Nanobody design against a DUF4258 domain-containing protein

The starting design is a nanobody modelled against the strands, helices and adjoining loops of a DUF4258 domain-containing protein from a Planctomycetaceae bacterium. All structures and binding outcomes here are predictions, untested by experiment.

Target: MSIPHIGMKADEVLKMAGRSAEDATEDPTWIGRDEHGWIVVWHYADCVVILHRRMGCYRVREVHEVAR

Starting nanobody: QVQLVETGGGLVQPGGSLKLSCAASGSISSFNPTGWYRQAPGKQRELVATMARNRPFDSEDSVKGRFTISRDNAKNTVYLQMNSLKPEDTAVYYCNAERFSRGVEDYWGQGTQVTVSS

Modelled complex:
């Protein structure tokens, strides 16, 4: 199963195998805002994806694999 | 496909109040975030207030303490309670709702005019 990469658009991530909204382990979490925009966290069984939203555009900023 | 329709705009004197409603043609329980934006003549559309699921998340500094966003999932409606209105609040107010699926679904209403004037 592919891991999302920094710089990917939200639409690109959501089309990857196992990365649709239905594959998420939790609802998206909106945690704040910084100079790059709003910060949202997507939760998957094997990773956490942090995206910034600016002007309607979402970009992956961080990806953290979940240790076993 | 979801349609959003704003109502509740109008003409009001400074210091007055209005409550805007955004009715969705379908269920809003899956939308995260939802929010209100506004656009004054000659200006860019700007954030007013947004909800992350069922809690307020972010708002423009100039409206803090005066405007309250809320939603009623049973009525498929998002609200903006606007108190202590000022002339600088004059704008077209737009409802926005987003949903993640196999892509980013982004829905906007047609807007409702709010005019604050003596």
């Amino acid at each position: 199963m592919s891991i999302p990469h920094i710089g990917m658009k939200a639409d690109e991530v959501l089309k990857m195998a196992g990365r649709s909204a239905e594959d998420a382990t939790e609802d998206p979490t909106w945690i704040g805002r910084d100079e790059h925009g709003w910060i949202v966290v997507w939760h998957y069984a094997d990773c956490v994806v942090i995206l910034h939203r600016r002007m309607g555009c979402y970009r992956v900023r961080e990806v953290h694999e979940v240790a076993r | 496909q979801v349609q959003l329709v704003e109502t509740g705009g109008g003409l009001v004197q400074p210091g007055g109040s209005l409550k805007l409603s955004c009715a969705a043609s379908g269920s809003i329980s899956s939308f995260n975030p939802t929010g209100w934006y506004r656009q004054a003549p000659g200006k860019q559309r700007e954030l007013v207030a947004t909800m992350a699921r069922n809690r307020p998340f972010d708002s423009e500094d100039s409206v803090k303490g005066r405007f309250t966003i809320s939603r009623d999932n049973a009525k498929n409606t998002v609200y903006l309670q606007m108190n202590s209105l000022k002339p600088e609040d004059t704008a077209v107010y737009y409802c926005n709702a987003e949903r993640f699926s196999r892509g980013v679904e982004d829905y906007w209403g047609q807007g409702t005019q709010v005019t604050v004037s003596s």

Numbering is sequential along each chain, with no antibody scheme. The binder's CDR1 and CDR2 loops gather around target Trp30 and Trp38, while CDR3 sets Phe100 against target Leu14, Pro28, Trp30, Trp42 and Tyr58. Each design is made from, and compared with, the best one so far, called the template.

What does p.Val104Ile in CDR3 do? It is predicted to be neutral and is not kept. Valine touches target Asp11 and Tyr58, and its backbone hydrogen-bonds to Asp11. Isoleucine gives up Asp11 for target Trp42, apparently an even trade.

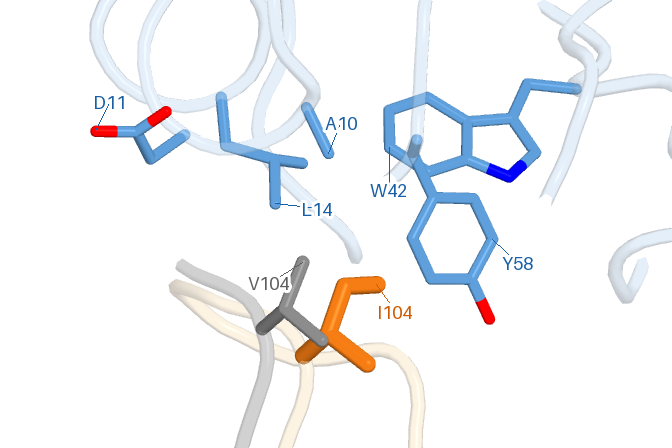
The p.Val104Ile change, with the old side chain gray, the new one orange, and target residues including Asp11, Trp42 and Tyr58 blue. Dashes in these pictures mark polar contacts in a single prediction; the discussion ignores those that don't recur across predictions.

How does p.Gly103Ser in CDR3 fare? This design is predicted to bind more tightly and becomes the template. Glycine grazes target Asp11 and Leu14, and serine adds only a brush with target Lys15. However, binder Arg102 gains a hydrogen bond to that lysine's backbone, so the less flexible serine may help by settling the loop.

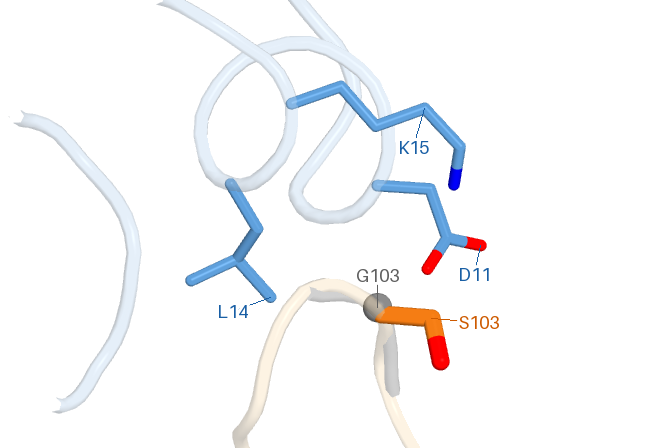
The p.Gly103Ser change beside target Asp11, Leu14 and Lys15.

What follows from p.Thr34Met in CDR1? Predicted binding is about the same, and the template stands. Neither side chain makes lasting contact with the target, which probably explains the tolerance.

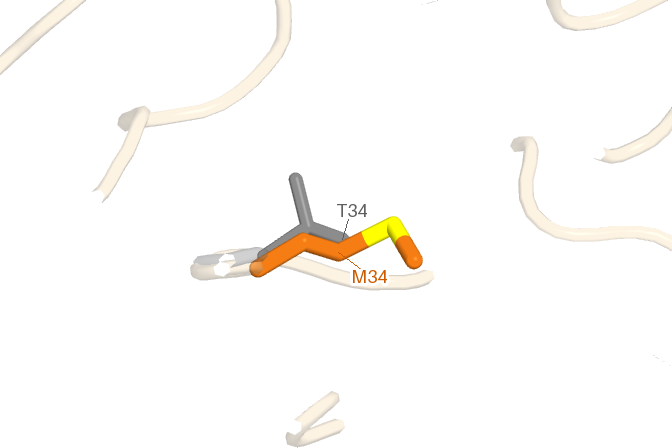
The p.Thr34Met change, with no target residue near enough to show.

What is the effect of p.Thr50Ala in CDR2? The design is predicted to bind more weakly, so threonine stays. Both residues rest on target Trp38, but binder Asp58 stops packing against that ring and binder Arg55 loses its hydrogen bond to the target Trp30 backbone. Threonine may support the surrounding loop.

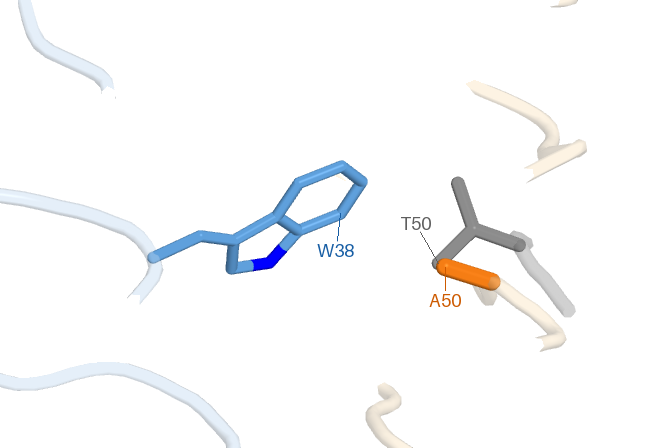
The p.Thr50Ala change beside target Trp38.

How does p.Phe57Val in CDR2 compare? It is predicted to be strongly deleterious and is dropped. Phenylalanine spans target Trp30, Gly32 and Trp38, whereas valine reaches only Trp30. A short side chain seems unable to cover this broad aromatic surface.

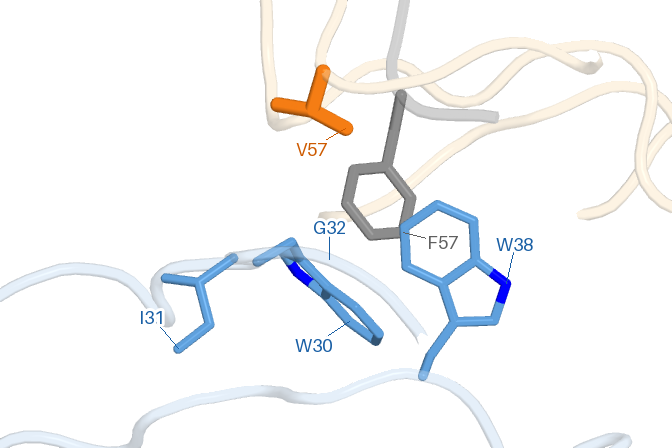
The p.Phe57Val change with target Trp30, Ile31, Gly32 and Trp38.

What about p.Phe57Leu? This design is also predicted to bind far worse, and phenylalanine remains. Leucine reaches both target tryptophans but misses Gly32. Together, the two replacements suggest that a flat ring fits against this strand in a way that branched hydrophobic side chains cannot.

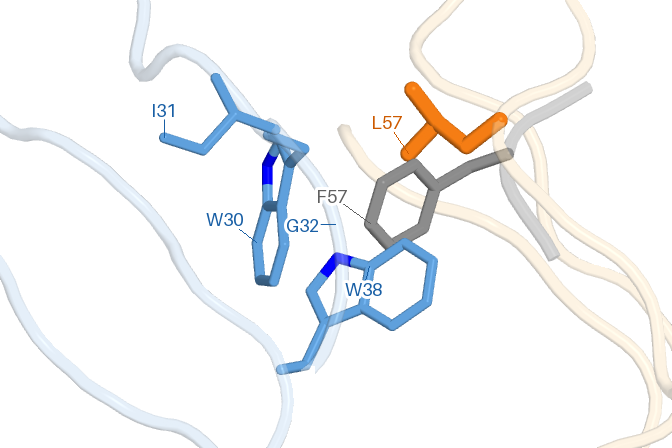
The p.Phe57Leu change with target Trp30, Ile31, Gly32 and Trp38.

What happens with p.Glu98Val in CDR3? The change is predicted to be neutral and is not adopted. Glutamate forms a salt bridge with target Arg53 and a hydrogen bond with target Tyr58, while valine only skims the tyrosine. Binder Phe100 regains a contact with target Trp30 that the template lacks, which may compensate.

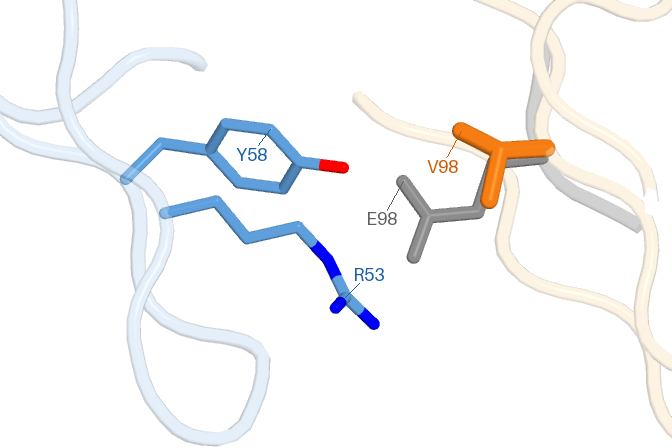
The p.Glu98Val change near target Arg53 and Tyr58.

How do p.Glu98Trp and p.Phe100Leu fare together in CDR3? The pair is predicted to bind far more weakly and is discarded. It replaces both the partner of target Arg53 and the ring lying against target Leu14, Pro28, Trp42 and Tyr58. The new complex cannot be modelled reliably, and neither change can be blamed alone.

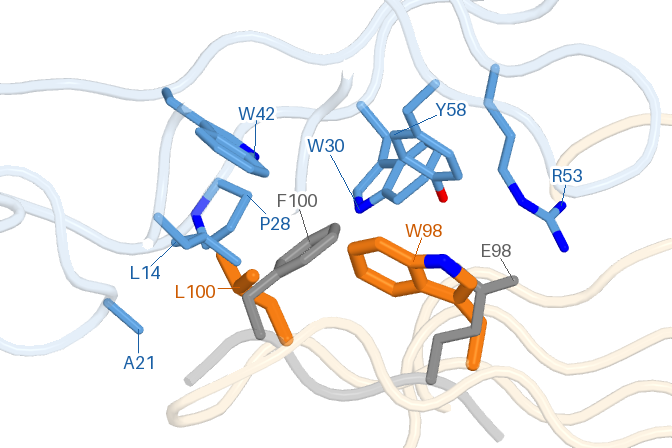
The p.Glu98Trp and p.Phe100Leu changes amid target Leu14, Trp42, Arg53 and Tyr58.

What does p.Glu98Met do on its own? It is predicted to be strongly deleterious, so glutamate stays. No dependable binding arrangement emerges, leaving no new contacts to explain the result. Losing the salt bridge to target Arg53 is unlikely to be the whole reason, since valine loses it too.

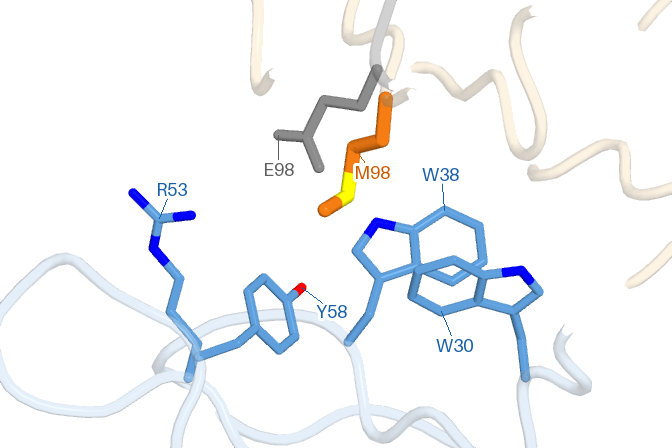
The p.Glu98Met change with target Trp30, Trp38, Arg53 and Tyr58.

How does p.Val104Ile behave now that the template carries Ser103? Predicted binding is again little changed, and valine is retained. Isoleucine leaves target Asp11 and meets target Leu14 and Trp42, while binder Ser101 and Arg102 lose hydrogen bonds to the target backbone. Added hydrophobic contact may offset the polar losses.

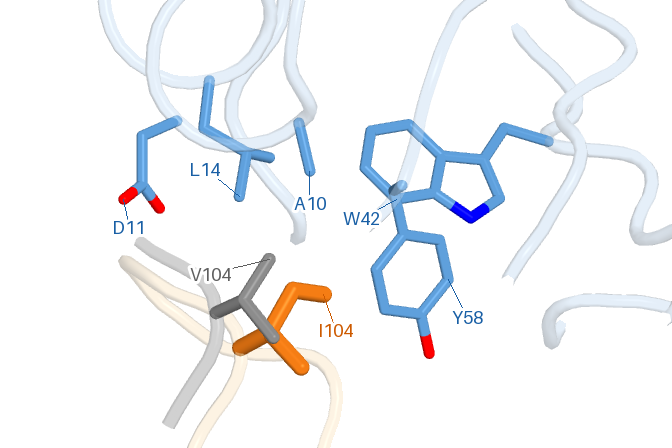
The p.Val104Ile change among target Asp11, Leu14, Trp42 and Tyr58.

What comes of p.Pro33Ala in CDR1? The design is predicted to bind much worse and is set aside. Alanine touches target Trp30 as proline does, but neighbouring binder Asn32 trades its hydrogen bonds for packing, and new polar contacts appear elsewhere. Alanine may be too small to seat this loop in the same way.

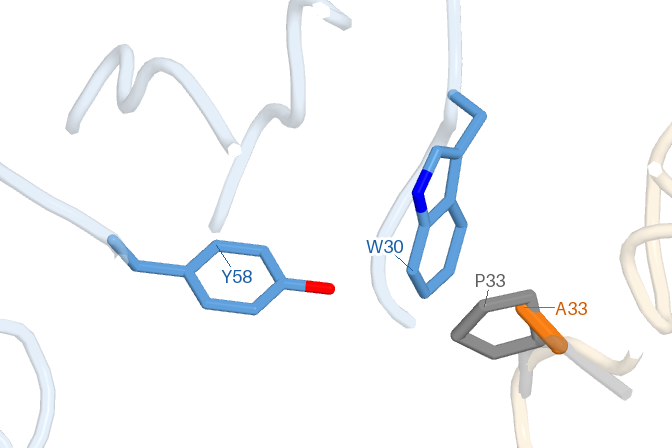
The p.Pro33Ala change near target Trp30 and Tyr58.

What is the result of p.Arg53Ser in the binder's CDR2? It is predicted to be beneficial and joins the template. Arginine forms a salt bridge with target Asp27, whereas serine merely brushes target Pro28 and Trp30. Binder Asn32 also loses its hydrogen bonds, while binder Phe100 gains packing on target Trp30. The contacts do not clearly explain the improvement, but these polar links appear dispensable.

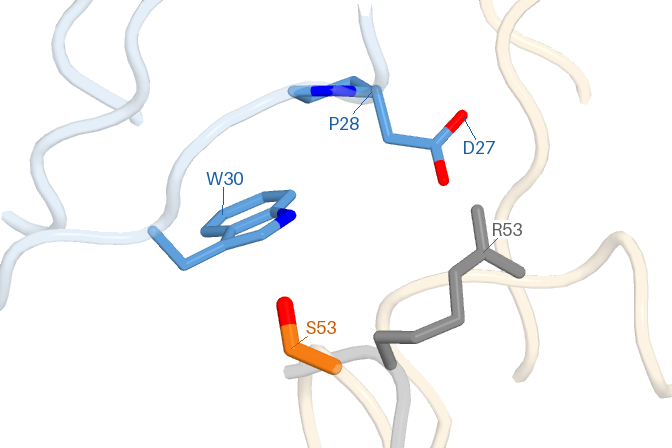
The p.Arg53Ser change beside target Asp27, Pro28 and Trp30.

What happens when p.Pro33Ile in CDR1 accompanies p.Asp58Pro in CDR2? Much weaker binding is predicted, and neither is kept. Isoleucine adds target Trp38 to the existing Trp30 contact, but proline at 58 loses aspartate's salt bridge to target Arg33 and hydrogen bond to Trp38. That loss is a plausible cause, though the pairing leaves it unproven.

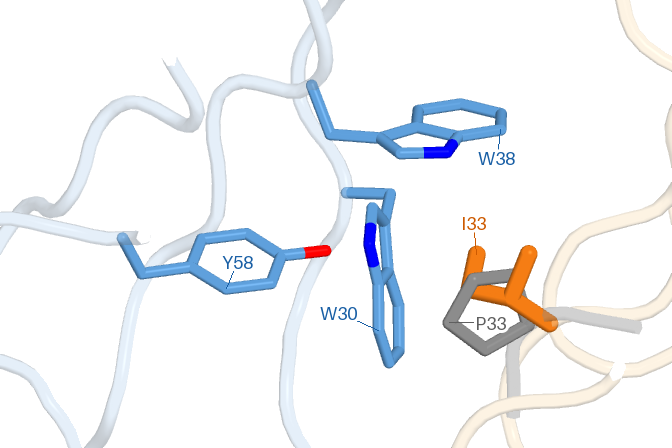
The p.Pro33Ile change with target Trp30, Trp38 and Tyr58.

How does p.Pro33Phe combine with p.Arg102Ser in CDR3? The combination is predicted to bind far worse, leaving the template as it is. Phenylalanine keeps target Trp30 and adds target Arg53, while position 102 stays peripheral. Binder Phe57 loses target Trp30, and binder Asp58 its hydrogen bond to target Trp38. The new ring may crowd them, although its effect is not isolated.

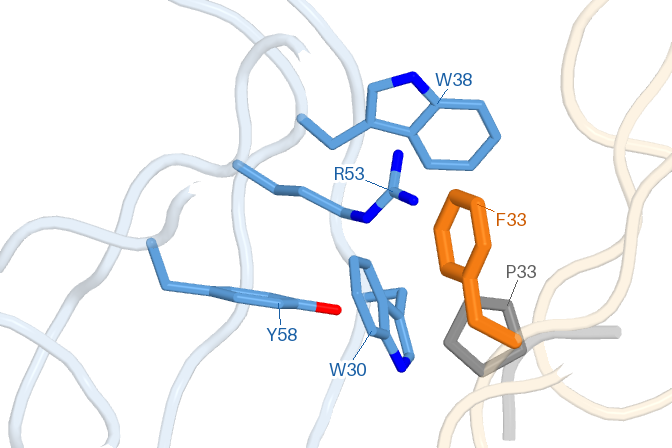
The p.Pro33Phe change with target Trp30, Trp38, Arg53 and Tyr58.

What do p.Asn32Asp and p.Pro33Leu do together in CDR1? This design is predicted to bind better and becomes the template. Aspartate, like the asparagine it replaces, hardly meets the target. Leucine lies against both target Trp30 and Trp38, where proline reaches only Trp30. That wider hydrophobic cover may help, but the credit belongs to the pair.

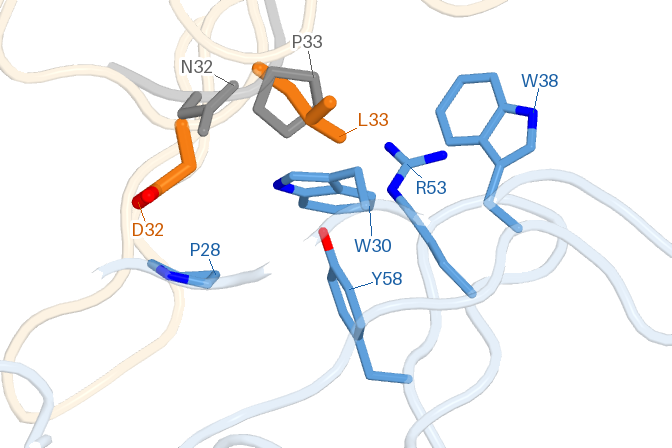
The p.Asn32Asp and p.Pro33Leu changes near target Pro28, Trp30 and Trp38.

Where does p.Val104Leu lead? It is predicted to be strongly deleterious and is rejected. Valine sits against target Asp11 and Tyr58, but the leucine design cannot be placed with confidence. Since isoleucine is tolerated in earlier templates, this site may prefer a side chain that branches close to the backbone.

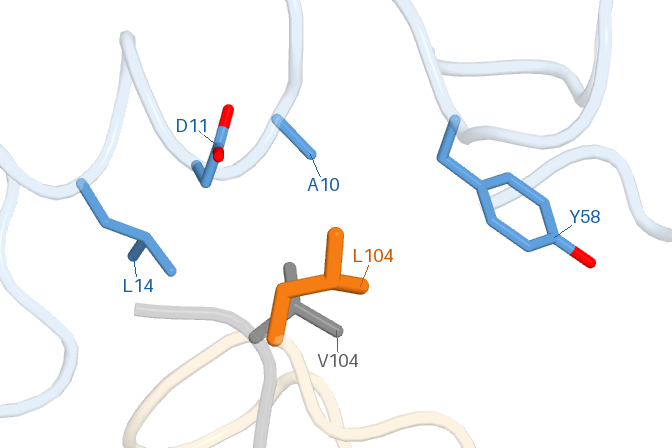
The p.Val104Leu change among target Ala10, Asp11, Leu14 and Tyr58.

How do p.Ala52Phe in CDR2 and p.Ser103Ala in CDR3 fare? The design is predicted to bind much more weakly, and the template holds. In the template, Ala52 rests on target Trp30 and Ser103 grazes target Asp11 and Leu14. Phenylalanine might not fit, but there is no trustworthy model of the new complex and the two effects cannot be separated.

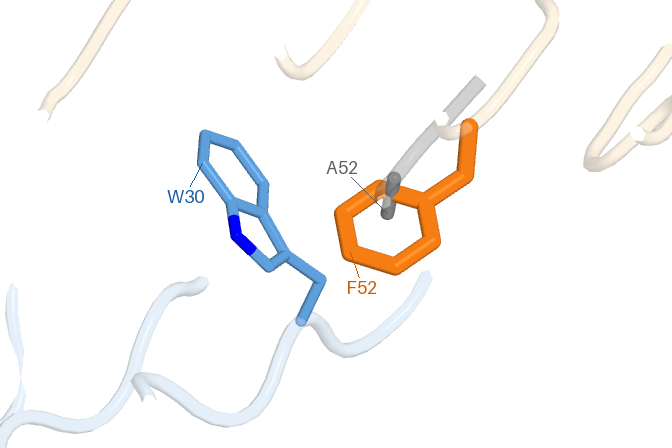
The p.Ala52Phe change beside target Trp30.

The best design overall carries p.Asn32Asp, p.Pro33Leu, p.Arg53Ser and p.Gly103Ser. Its interface is modelled with confidence, and it is predicted to bind far more tightly than the starting nanobody.

Final nanobody: QVQLVETGGGLVQPGGSLKLSCAASGSISSFDLTGWYRQAPGKQRELVATMASNRPFDSEDSVKGRFTISRDNAKNTVYLQMNSLKPEDTAVYYCNAERFSRSVEDYWGQGTQVTVSS

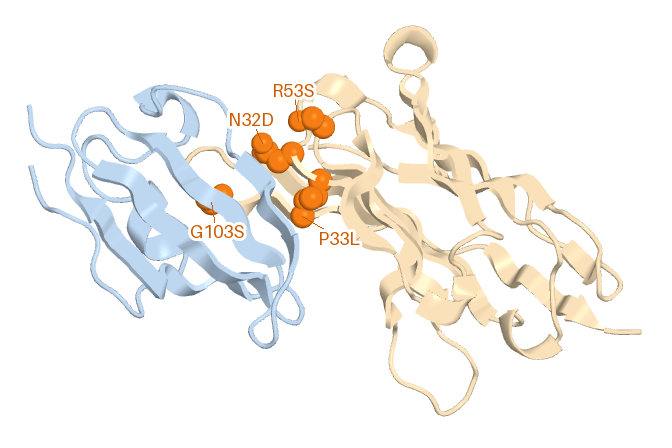
The final complex, with the target pale blue, the binder pale orange and side chains that differ from the start as orange spheres.

The predictions favor a binder that covers target Trp30 and Trp38 with well-fitted, largely nonpolar side chains: an aromatic ring at 57 and leucine at 33 (alongside Asp32), supported by framework Leu47, Thr50 and a small Ala52. In CDR3, Phe100 occupies the hydrophobic patch around target Trp42 and Tyr58, with valine or isoleucine tolerated at 104. Binder Asp58 pairs with target Arg33, and binder Glu98 with target Arg53, although valine can stand in at 98. Serine is favored at binder positions 53 and 103, on the rim of the interface.

The predictions argue against valine or leucine at binder position 57, alanine at 33 or 50, methionine at 98 and leucine at 104. Large rings at 33, 52 or 98, proline at 58 and leucine at 100 also call for caution, though each appears only with a second change.